# An antibody Fv against a Paenibacillus WXG100 protein

The starting design was an antibody Fv set against a helix of a WXG100 family type VII secretion target from Paenibacillus. All structures and binding outcomes described here were computed, not measured.

Target sequence: MATPKVTLDYEGLKKQAGVILKQKTDFDTLIKNVKTTTLNLNQVWDDAAAKNFTEKVNAMDKTFTQFSEALKGLGDHMNNVSDKYKELSLAVIKAQSGF

Starting design: VH: EVQLVQSGAEVKKPGASVKVSCEASGYTLTDYFINWVRQATGQGPEWMGWMSTKEDLAGYAQKFQGRVTLTGDTSISTAYMELSSLRSEDTAVYYCARQPTKSSGKSKHAFDLWGRGTLVTVSS VL: DIVMTQSPSILSASVGDRVTITCRASQTITNLVAWYQQKPAEAPKLLIYKASKLESGVPSRFSGSGSGTEFTLTISSLQPDDFGIYYCQQRSPQSVNFGQGTKVEIK

Structure prediction before any mutation:
């Protein structure tokens, strides 16, 4: 069997893409849970520090969205790179079989 | 006229889901939280959860966690409660009730306006 | 979970009587306690919030008091329109819980 010139573990990369995309989902859930918890506390606890924290969390909403999109972008890119390396590796093996 | 207009009575079989609507009329829906409360015949009220349609966030009573979903559509001034995996014990009148937030002027922990209720009957 | 226990379950009274309903919490709670009146086939109506604050449009014969684990609703002079079922409600970070109700009926 010929030794293909593959410098990337594309199956390992695909697995790690899955990890990143799960971490994106976990981050979105965490942020939603924090917002829900702080909004619930504002209903029952009249405290200046708690209200200030709620305002700061709301002000960071754009930043949270951007980070979530960055995680998705990285995971999608890793999947795309993995798929392209798999296609290249299979194409190289197929070409070698024509010898 | 300030009111909460709820959808009509429902008859469901065990295992089905029900979705009850609650339309805010005569006031701005997003200035208030919407709470959902049910009441079986001869029983006291039972709280199901709260919903901020402004923030699109909801909190749920532990008993209903996983079975109830609270949502809103601010474009039609309407909140929704969906209860899944229905059982005969879920037969009750379901109320929506508003809770003043700071956006309404002064927040309150209590519910100052209730819908008329929606009877949901779950029977074989 | 916080249990709100009302007493008495049924209260027979005459017009003009002073009526007191007690709501006892299973643990110490804040003053975020409300009282509602419910007439047959109607939704509850808010009377009192924050244990002692009278809701707008509610007659001044209604009053609330209490702290810790014991809260009361008082009607200083019962009127014909006041017969019905009364519920207390507490709000905490964990839950909203209602009492089982007190029926106020004609003696």

Numbering is sequential along each chain. H: and L: mark the binder's heavy and light chains, and residues without a prefix belong to the target.

H:Leu57 lay against Lys32, Lys35 and Leu39, and H:Trp50 covered Thr36, Leu39 and Asn40. H:Glu55 also touched Leu39, while H:Phe33 spanned Leu39 and Gln43. H:Gln99 hydrogen-bonded to Gln43, and L:Arg91 to both Asn40 and Gln43. L:Leu32, L:Arg91 and L:Pro93 gathered around Val44, with L:Pro93 also making a backbone hydrogen bond to Asn40.

## The helix face from Lys32 to Val44

Round 1 changed H:Trp50 to Asn, H:Glu55 to Ile and H:Ala58 to Tyr, and predicted binding was far weaker. No reliable binding mode emerged. Losing the broad indole over Thr36, Leu39 and Asn40 is a plausible cause, though the other replacements may have contributed.

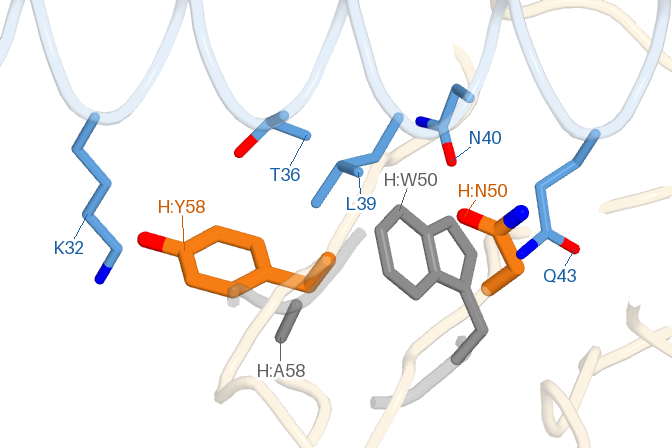
H:Trp50 to Asn and H:Ala58 to Tyr, with old side chains in gray, new ones in orange and target residues, including Thr36, Leu39 and Asn40, in blue. Dashes in these pictures mark polar contacts in a single prediction; the discussion ignores those that don't recur across predictions.

Round 2 combined H:Phe33 to Pro, H:Leu57 to Phe and L:Ser92 to Leu, a set predicted to be severely damaging. The variant could not be placed with confidence. Both heavy-chain positions had rested on Leu39, so disturbed packing there may explain the result. L:Ser92 had only grazed Val44.

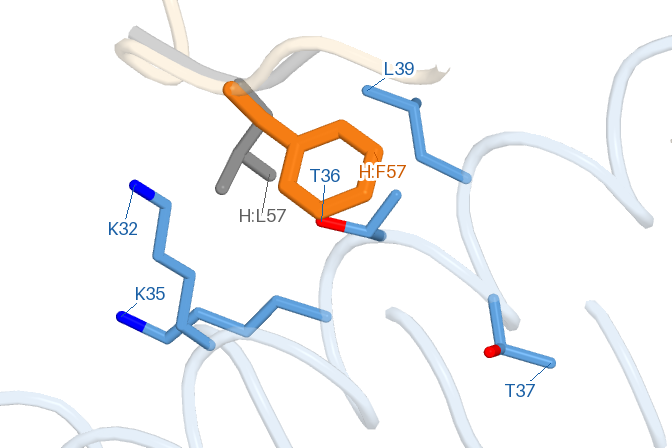
H:Leu57 to Phe, overlaid on the earlier pose near Lys32, Lys35 and Leu39.

In round 3, H:Phe33 to Ser, L:Leu32 to Tyr and L:Pro93 to Glu were expected to hurt greatly. The pose became uncertain, perhaps because Leu39 lost an aromatic partner while the nonpolar neighbors of Val44 became bulkier or charged. The starting design remained the current lead.

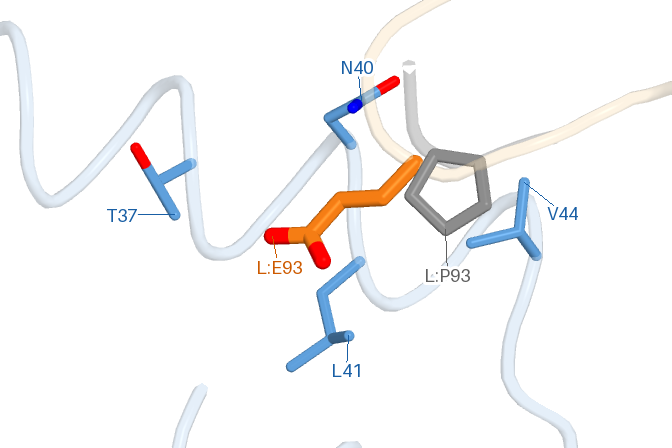
L:Pro93 to Glu beside Asn40, Leu41 and Val44.

## CDR-H3 and its neighboring loops

Round 4 changed H:Lys102 to Arg, H:Ser104 to Pro and H:His109 to Leu, which together were predicted to boost binding. Neither H:Lys102 nor H:Ser104 had held a steady contact. In a shifted pose, H:Arg102 formed a salt bridge with the target's Glu55, and H:Pro104 rested on Ala48 and Lys51. Where the histidine had brushed Gln43, H:Leu109 made a hydrophobic contact with Val44.

H:Lys54 also paired with the target's Glu55, although hydrogen bonds from H:Gln99 to Gln43 and from L:Arg91 to Asn40 were lost. Broader engagement by CDR-H3 probably outweighed those losses. All three replacements were carried forward.

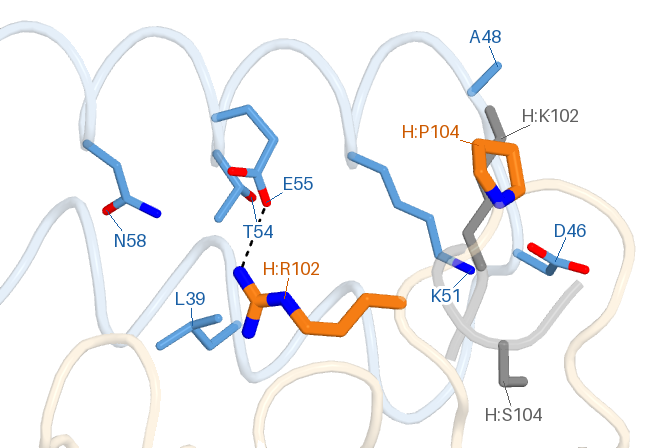
H:Lys102 to Arg and H:Ser104 to Pro near Ala48, Lys51 and Glu55, with the old binder overlaid on the new pose.

Round 5 changed only H:Phe33 to Leu, and was predicted to diminish binding sharply. The ring had covered Leu39, Asn42 and Gln43, and without it no dependable pose was found. Because leucine is also hydrophobic, the site seems to need the size or flat face of phenylalanine.

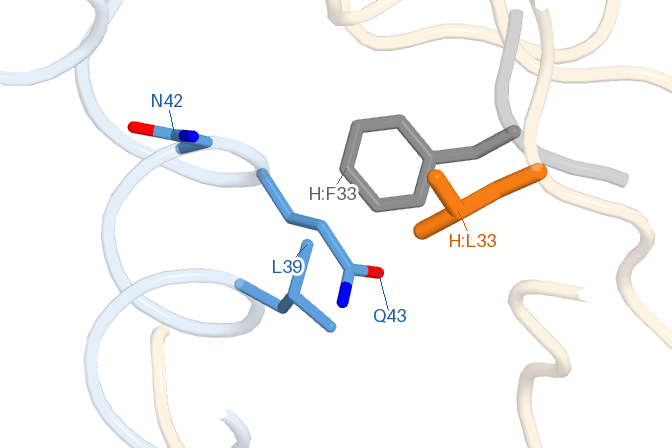
H:Phe33 to Leu beside Leu39, Asn42 and Gln43.

Round 6 introduced H:Leu57 to Pro, L:Arg91 to Tyr and L:Pro93 to Tyr. Predicted binding was much weaker than for the current lead, and the placement was unreliable. L:Arg91 had hydrogen-bonded to the side chain and backbone of Gln43. The tyrosines may have crowded Val44, and proline may have distorted the loop facing Lys32, Lys35 and Leu39.

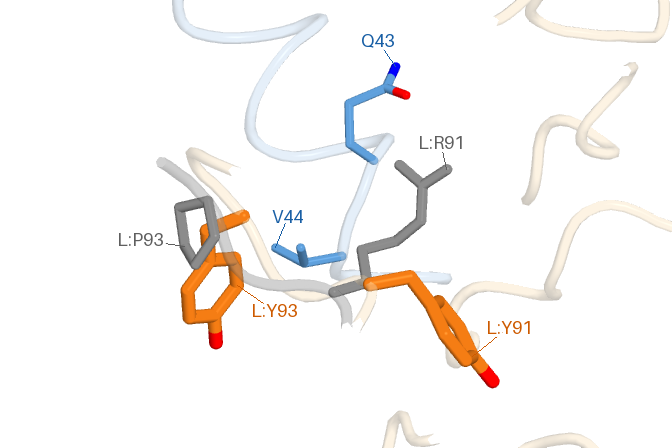
L:Pro93 to Tyr and L:Arg91 to Tyr, overlaid on the earlier pose near Gln43 and Val44.

In round 7, H:Ala58 to Thr, H:Thr101 to Val and H:Arg102 to Gly were predicted to be highly damaging. H:Ala58 had scarcely reached Thr36, whereas H:Thr101 had made a backbone hydrogen bond to Lys51. Glycine could not keep the salt bridge to the target's Glu55 and may have loosened the loop, but no trustworthy pose was available to confirm a cause.

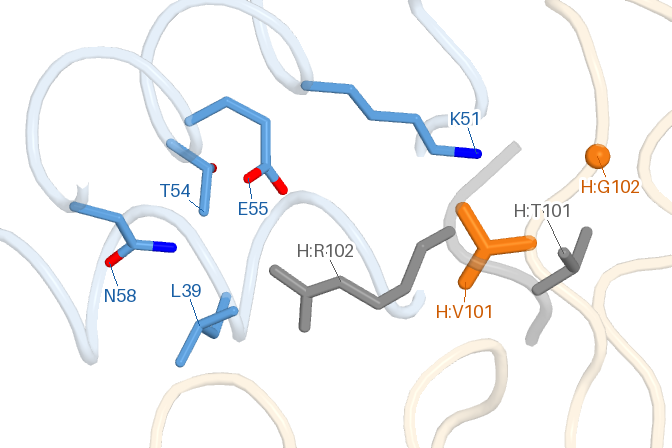
H:Arg102 to Gly and H:Thr101 to Val, overlaid on the earlier pose near Lys51 and Glu55.

Round 8 made a single replacement, H:Pro104 to Trp, and predicted binding was stronger. Proline had touched Ala48 and Lys51, whereas tryptophan reached across Asp46, Ala50, Lys51 and Thr54. Its wide ring probably suits the methyl groups and the aliphatic part of the lysine in this patch. Next door, H:Gly105 gained a backbone-to-backbone hydrogen bond with Asp46. The variant became the current lead despite losing the H:Lys54 salt bridge.

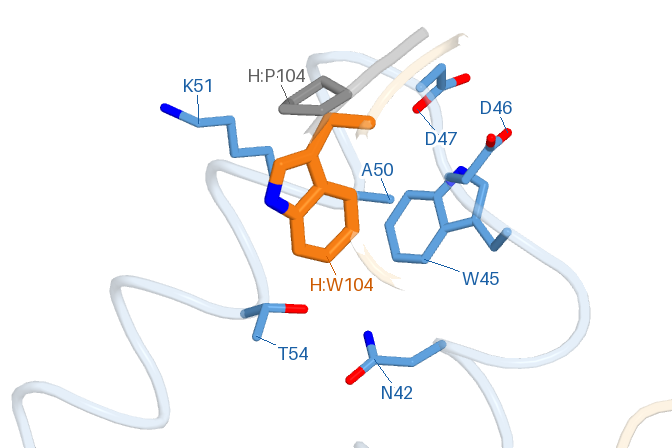
H:Pro104 to Trp among Asp46, Ala50, Lys51 and Thr54.

## Gln43, Asp46 and the adjoining helix

Round 9 changed H:Gln99 to Leu, H:Thr101 to Ala and L:Pro93 to Ala, a combination predicted to be advantageous. H:Leu99 lay against Gln43 instead of hydrogen-bonding to its backbone. H:Ala101 gave up the threonine's contact with Gln43 and only skimmed Asn42. L:Ala93 traded contact with Val44 for a backbone hydrogen bond to Asn40.

Gln43 also exchanged its hydrogen bond with L:Arg91 for one with H:Asn35. A better fit around this glutamine may underlie the gain, although no single replacement can be credited. All three entered the current lead.

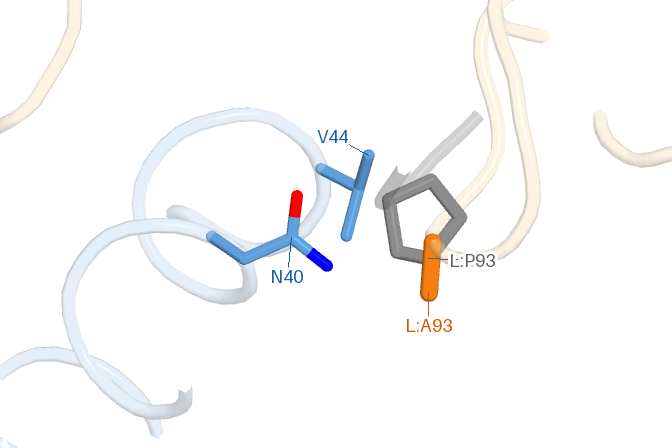
L:Pro93 to Ala beside Asn40 and Val44.

In round 10, H:Asn35 to Arg, L:Lys50 to Asp and L:Ser92 to Thr were expected to hurt. H:Arg35 still hydrogen-bonded to Gln43, and L:Thr92, like the serine, hardly touched Val44. The charge reversal at L:Lys50 removed a salt bridge to Asp46, which seems the likeliest cost.

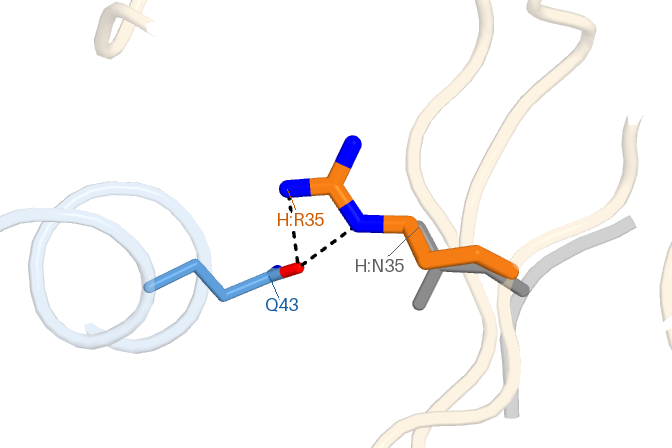
H:Asn35 to Arg beside Gln43.

Round 11 combined H:Phe33 to Glu, H:Arg102 to Asn and H:Gly105 to Asn, giving far weaker predicted binding. No credible pose remained. Putting a carboxylate in place of the ring over Leu39 was probably costly. The contact of H:Arg102 with Asn42 and the backbone bonds of H:Gly105 to Asp46 may also have suffered.

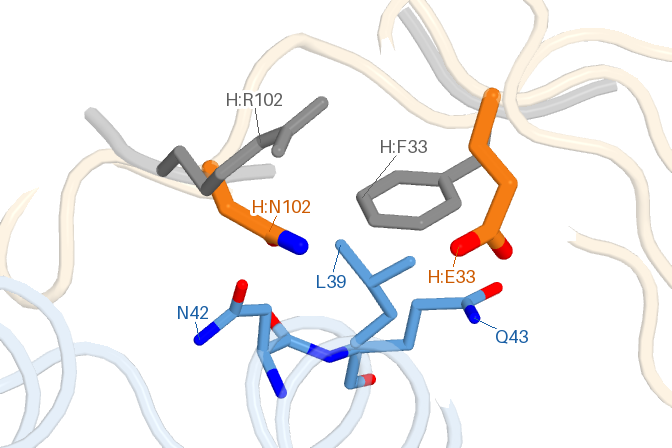
H:Phe33 to Glu and H:Arg102 to Asn, overlaid on the earlier pose near Leu39, Asn42 and Gln43.

Round 12 changed H:Arg102 to Met, L:Lys50 to Met and L:Ala93 to Leu, and was predicted to diminish binding. H:Met102 made a backbone hydrogen bond to Asn42, against which the arginine had rested. L:Leu93 reached Leu41 and Val44 but lost the bond to Asn40, and the salt bridge to Asp46 disappeared again. The added hydrophobic contact apparently did not repay these polar losses.

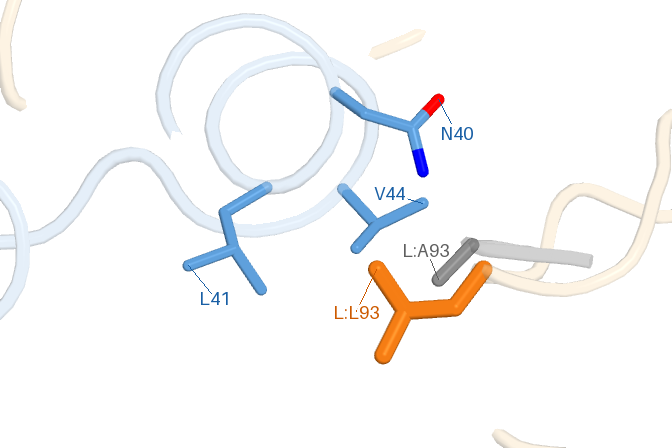
L:Ala93 to Leu beside Asn40, Leu41 and Val44.

With H:Leu57 to Met, H:Ala101 to Val and H:Gly105 to Pro in round 13, predicted binding was weaker. Methionine kept the leucine's contacts and added Thr36, and valine reached Gln43. However, H:Pro105 made a backbone hydrogen bond to Lys51 in place of the glycine's bonds to Asp46, and H:Asn35 lost its bond to Gln43. Proline lacks a backbone NH, which may make it a poor partner for Asp46.

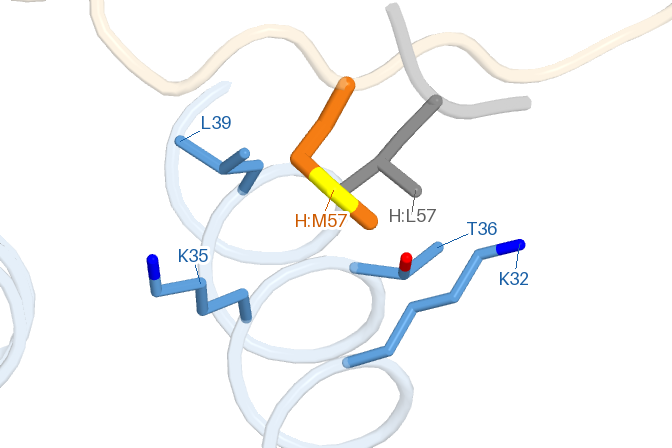
H:Leu57 to Met beside Lys32, Lys35, Thr36 and Leu39.

Round 14 changed H:Ser107 to Asn alone, a replacement predicted to be damaging. Asparagine kept the packing and backbone hydrogen bond to Asp46 but lost the bond made by the serine hydroxyl. The bond from H:Asn35 to Gln43 was also lost. The short hydroxyl side chain appears to meet Asp46 better than a longer amide does.

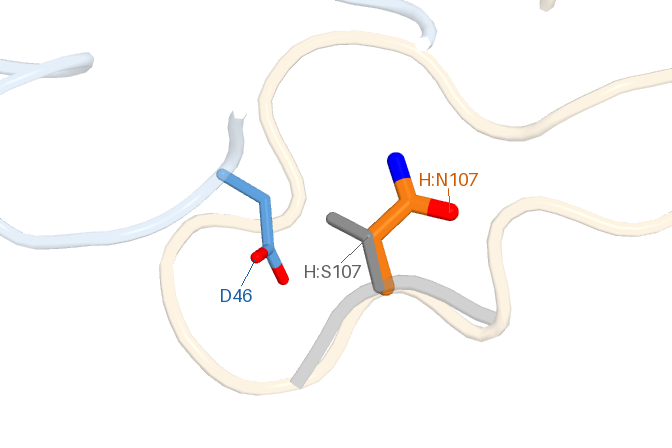
H:Ser107 to Asn beside Asp46.

Round 15 introduced H:Leu57 to Trp, H:Ala58 to Val and H:Ala101 to Glu, which were expected to hurt severely. The complex could not be modelled reliably. Added bulk against the helix near Lys35 and Thr36, or a new charge beside Asn42, could be responsible.

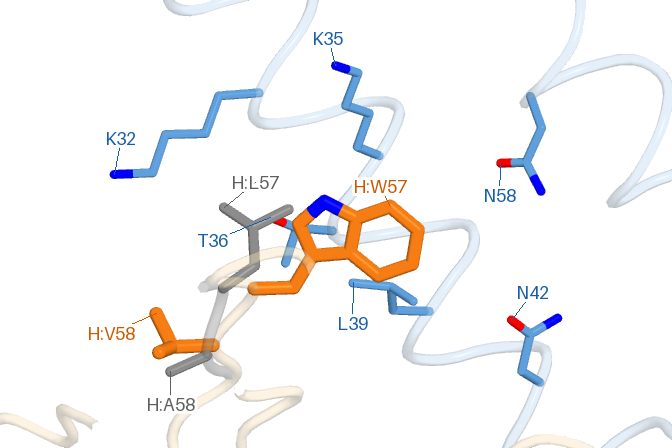
H:Leu57 to Trp and H:Ala58 to Val, overlaid on the earlier pose near Lys32, Lys35, Thr36 and Leu39.

## The whole interface

The best design was the one from round 9. It carried H:Leu99, H:Ala101, H:Arg102, H:Trp104, H:Leu109 and L:Ala93. Its predicted binding was far stronger than that of the starting design, and its interface was modelled with moderate confidence.

Final design: VH: EVQLVQSGAEVKKPGASVKVSCEASGYTLTDYFINWVRQATGQGPEWMGWMSTKEDLAGYAQKFQGRVTLTGDTSISTAYMELSSLRSEDTAVYYCARLPARSWGKSKLAFDLWGRGTLVTVSS VL: DIVMTQSPSILSASVGDRVTITCRASQTITNLVAWYQQKPAEAPKLLIYKASKLESGVPSRFSGSGSGTEFTLTISSLQPDDFGIYYCQQRSAQSVNFGQGTKVEIK

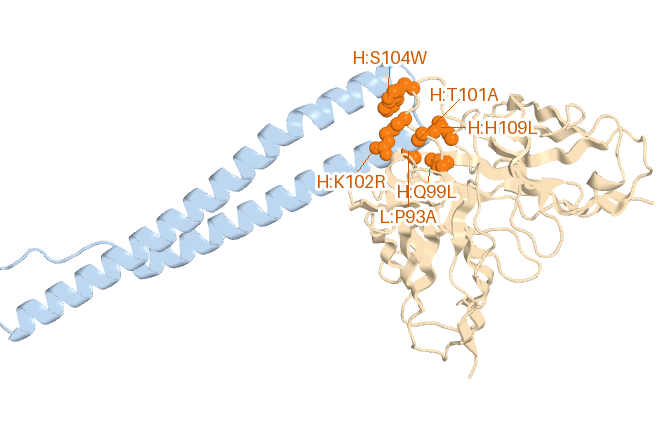
The final complex, with the target in pale blue, the binder in pale orange and side chains that differ from the start as orange spheres.

The predictions favored aromatic and aliphatic cover around Leu39, supplied by H:Phe33, H:Trp50 and H:Leu57. Gln43 was met by H:Leu99 and a hydrogen bond from H:Asn35, and Val44 by H:Leu109, L:Leu32 and L:Arg91. They also favored a large aromatic, H:Trp104, over Ala50, Lys51 and Thr54. Asp46 was best served by the backbone of H:Gly105, the small hydroxyl of H:Ser107 and the positive charge of L:Lys50.

The evidence was clearest for H:Phe33, H:Trp104 and H:Ser107, whose positions were each tested alone, and every variant lacking H:Phe33 had far weaker predicted binding. Less directly, the combined replacements argued against shrinking H:Trp50, putting an aromatic or proline in place of H:Leu57, enlarging L:Ala93, replacing H:Gly105 or removing the positive charge opposite Asp46.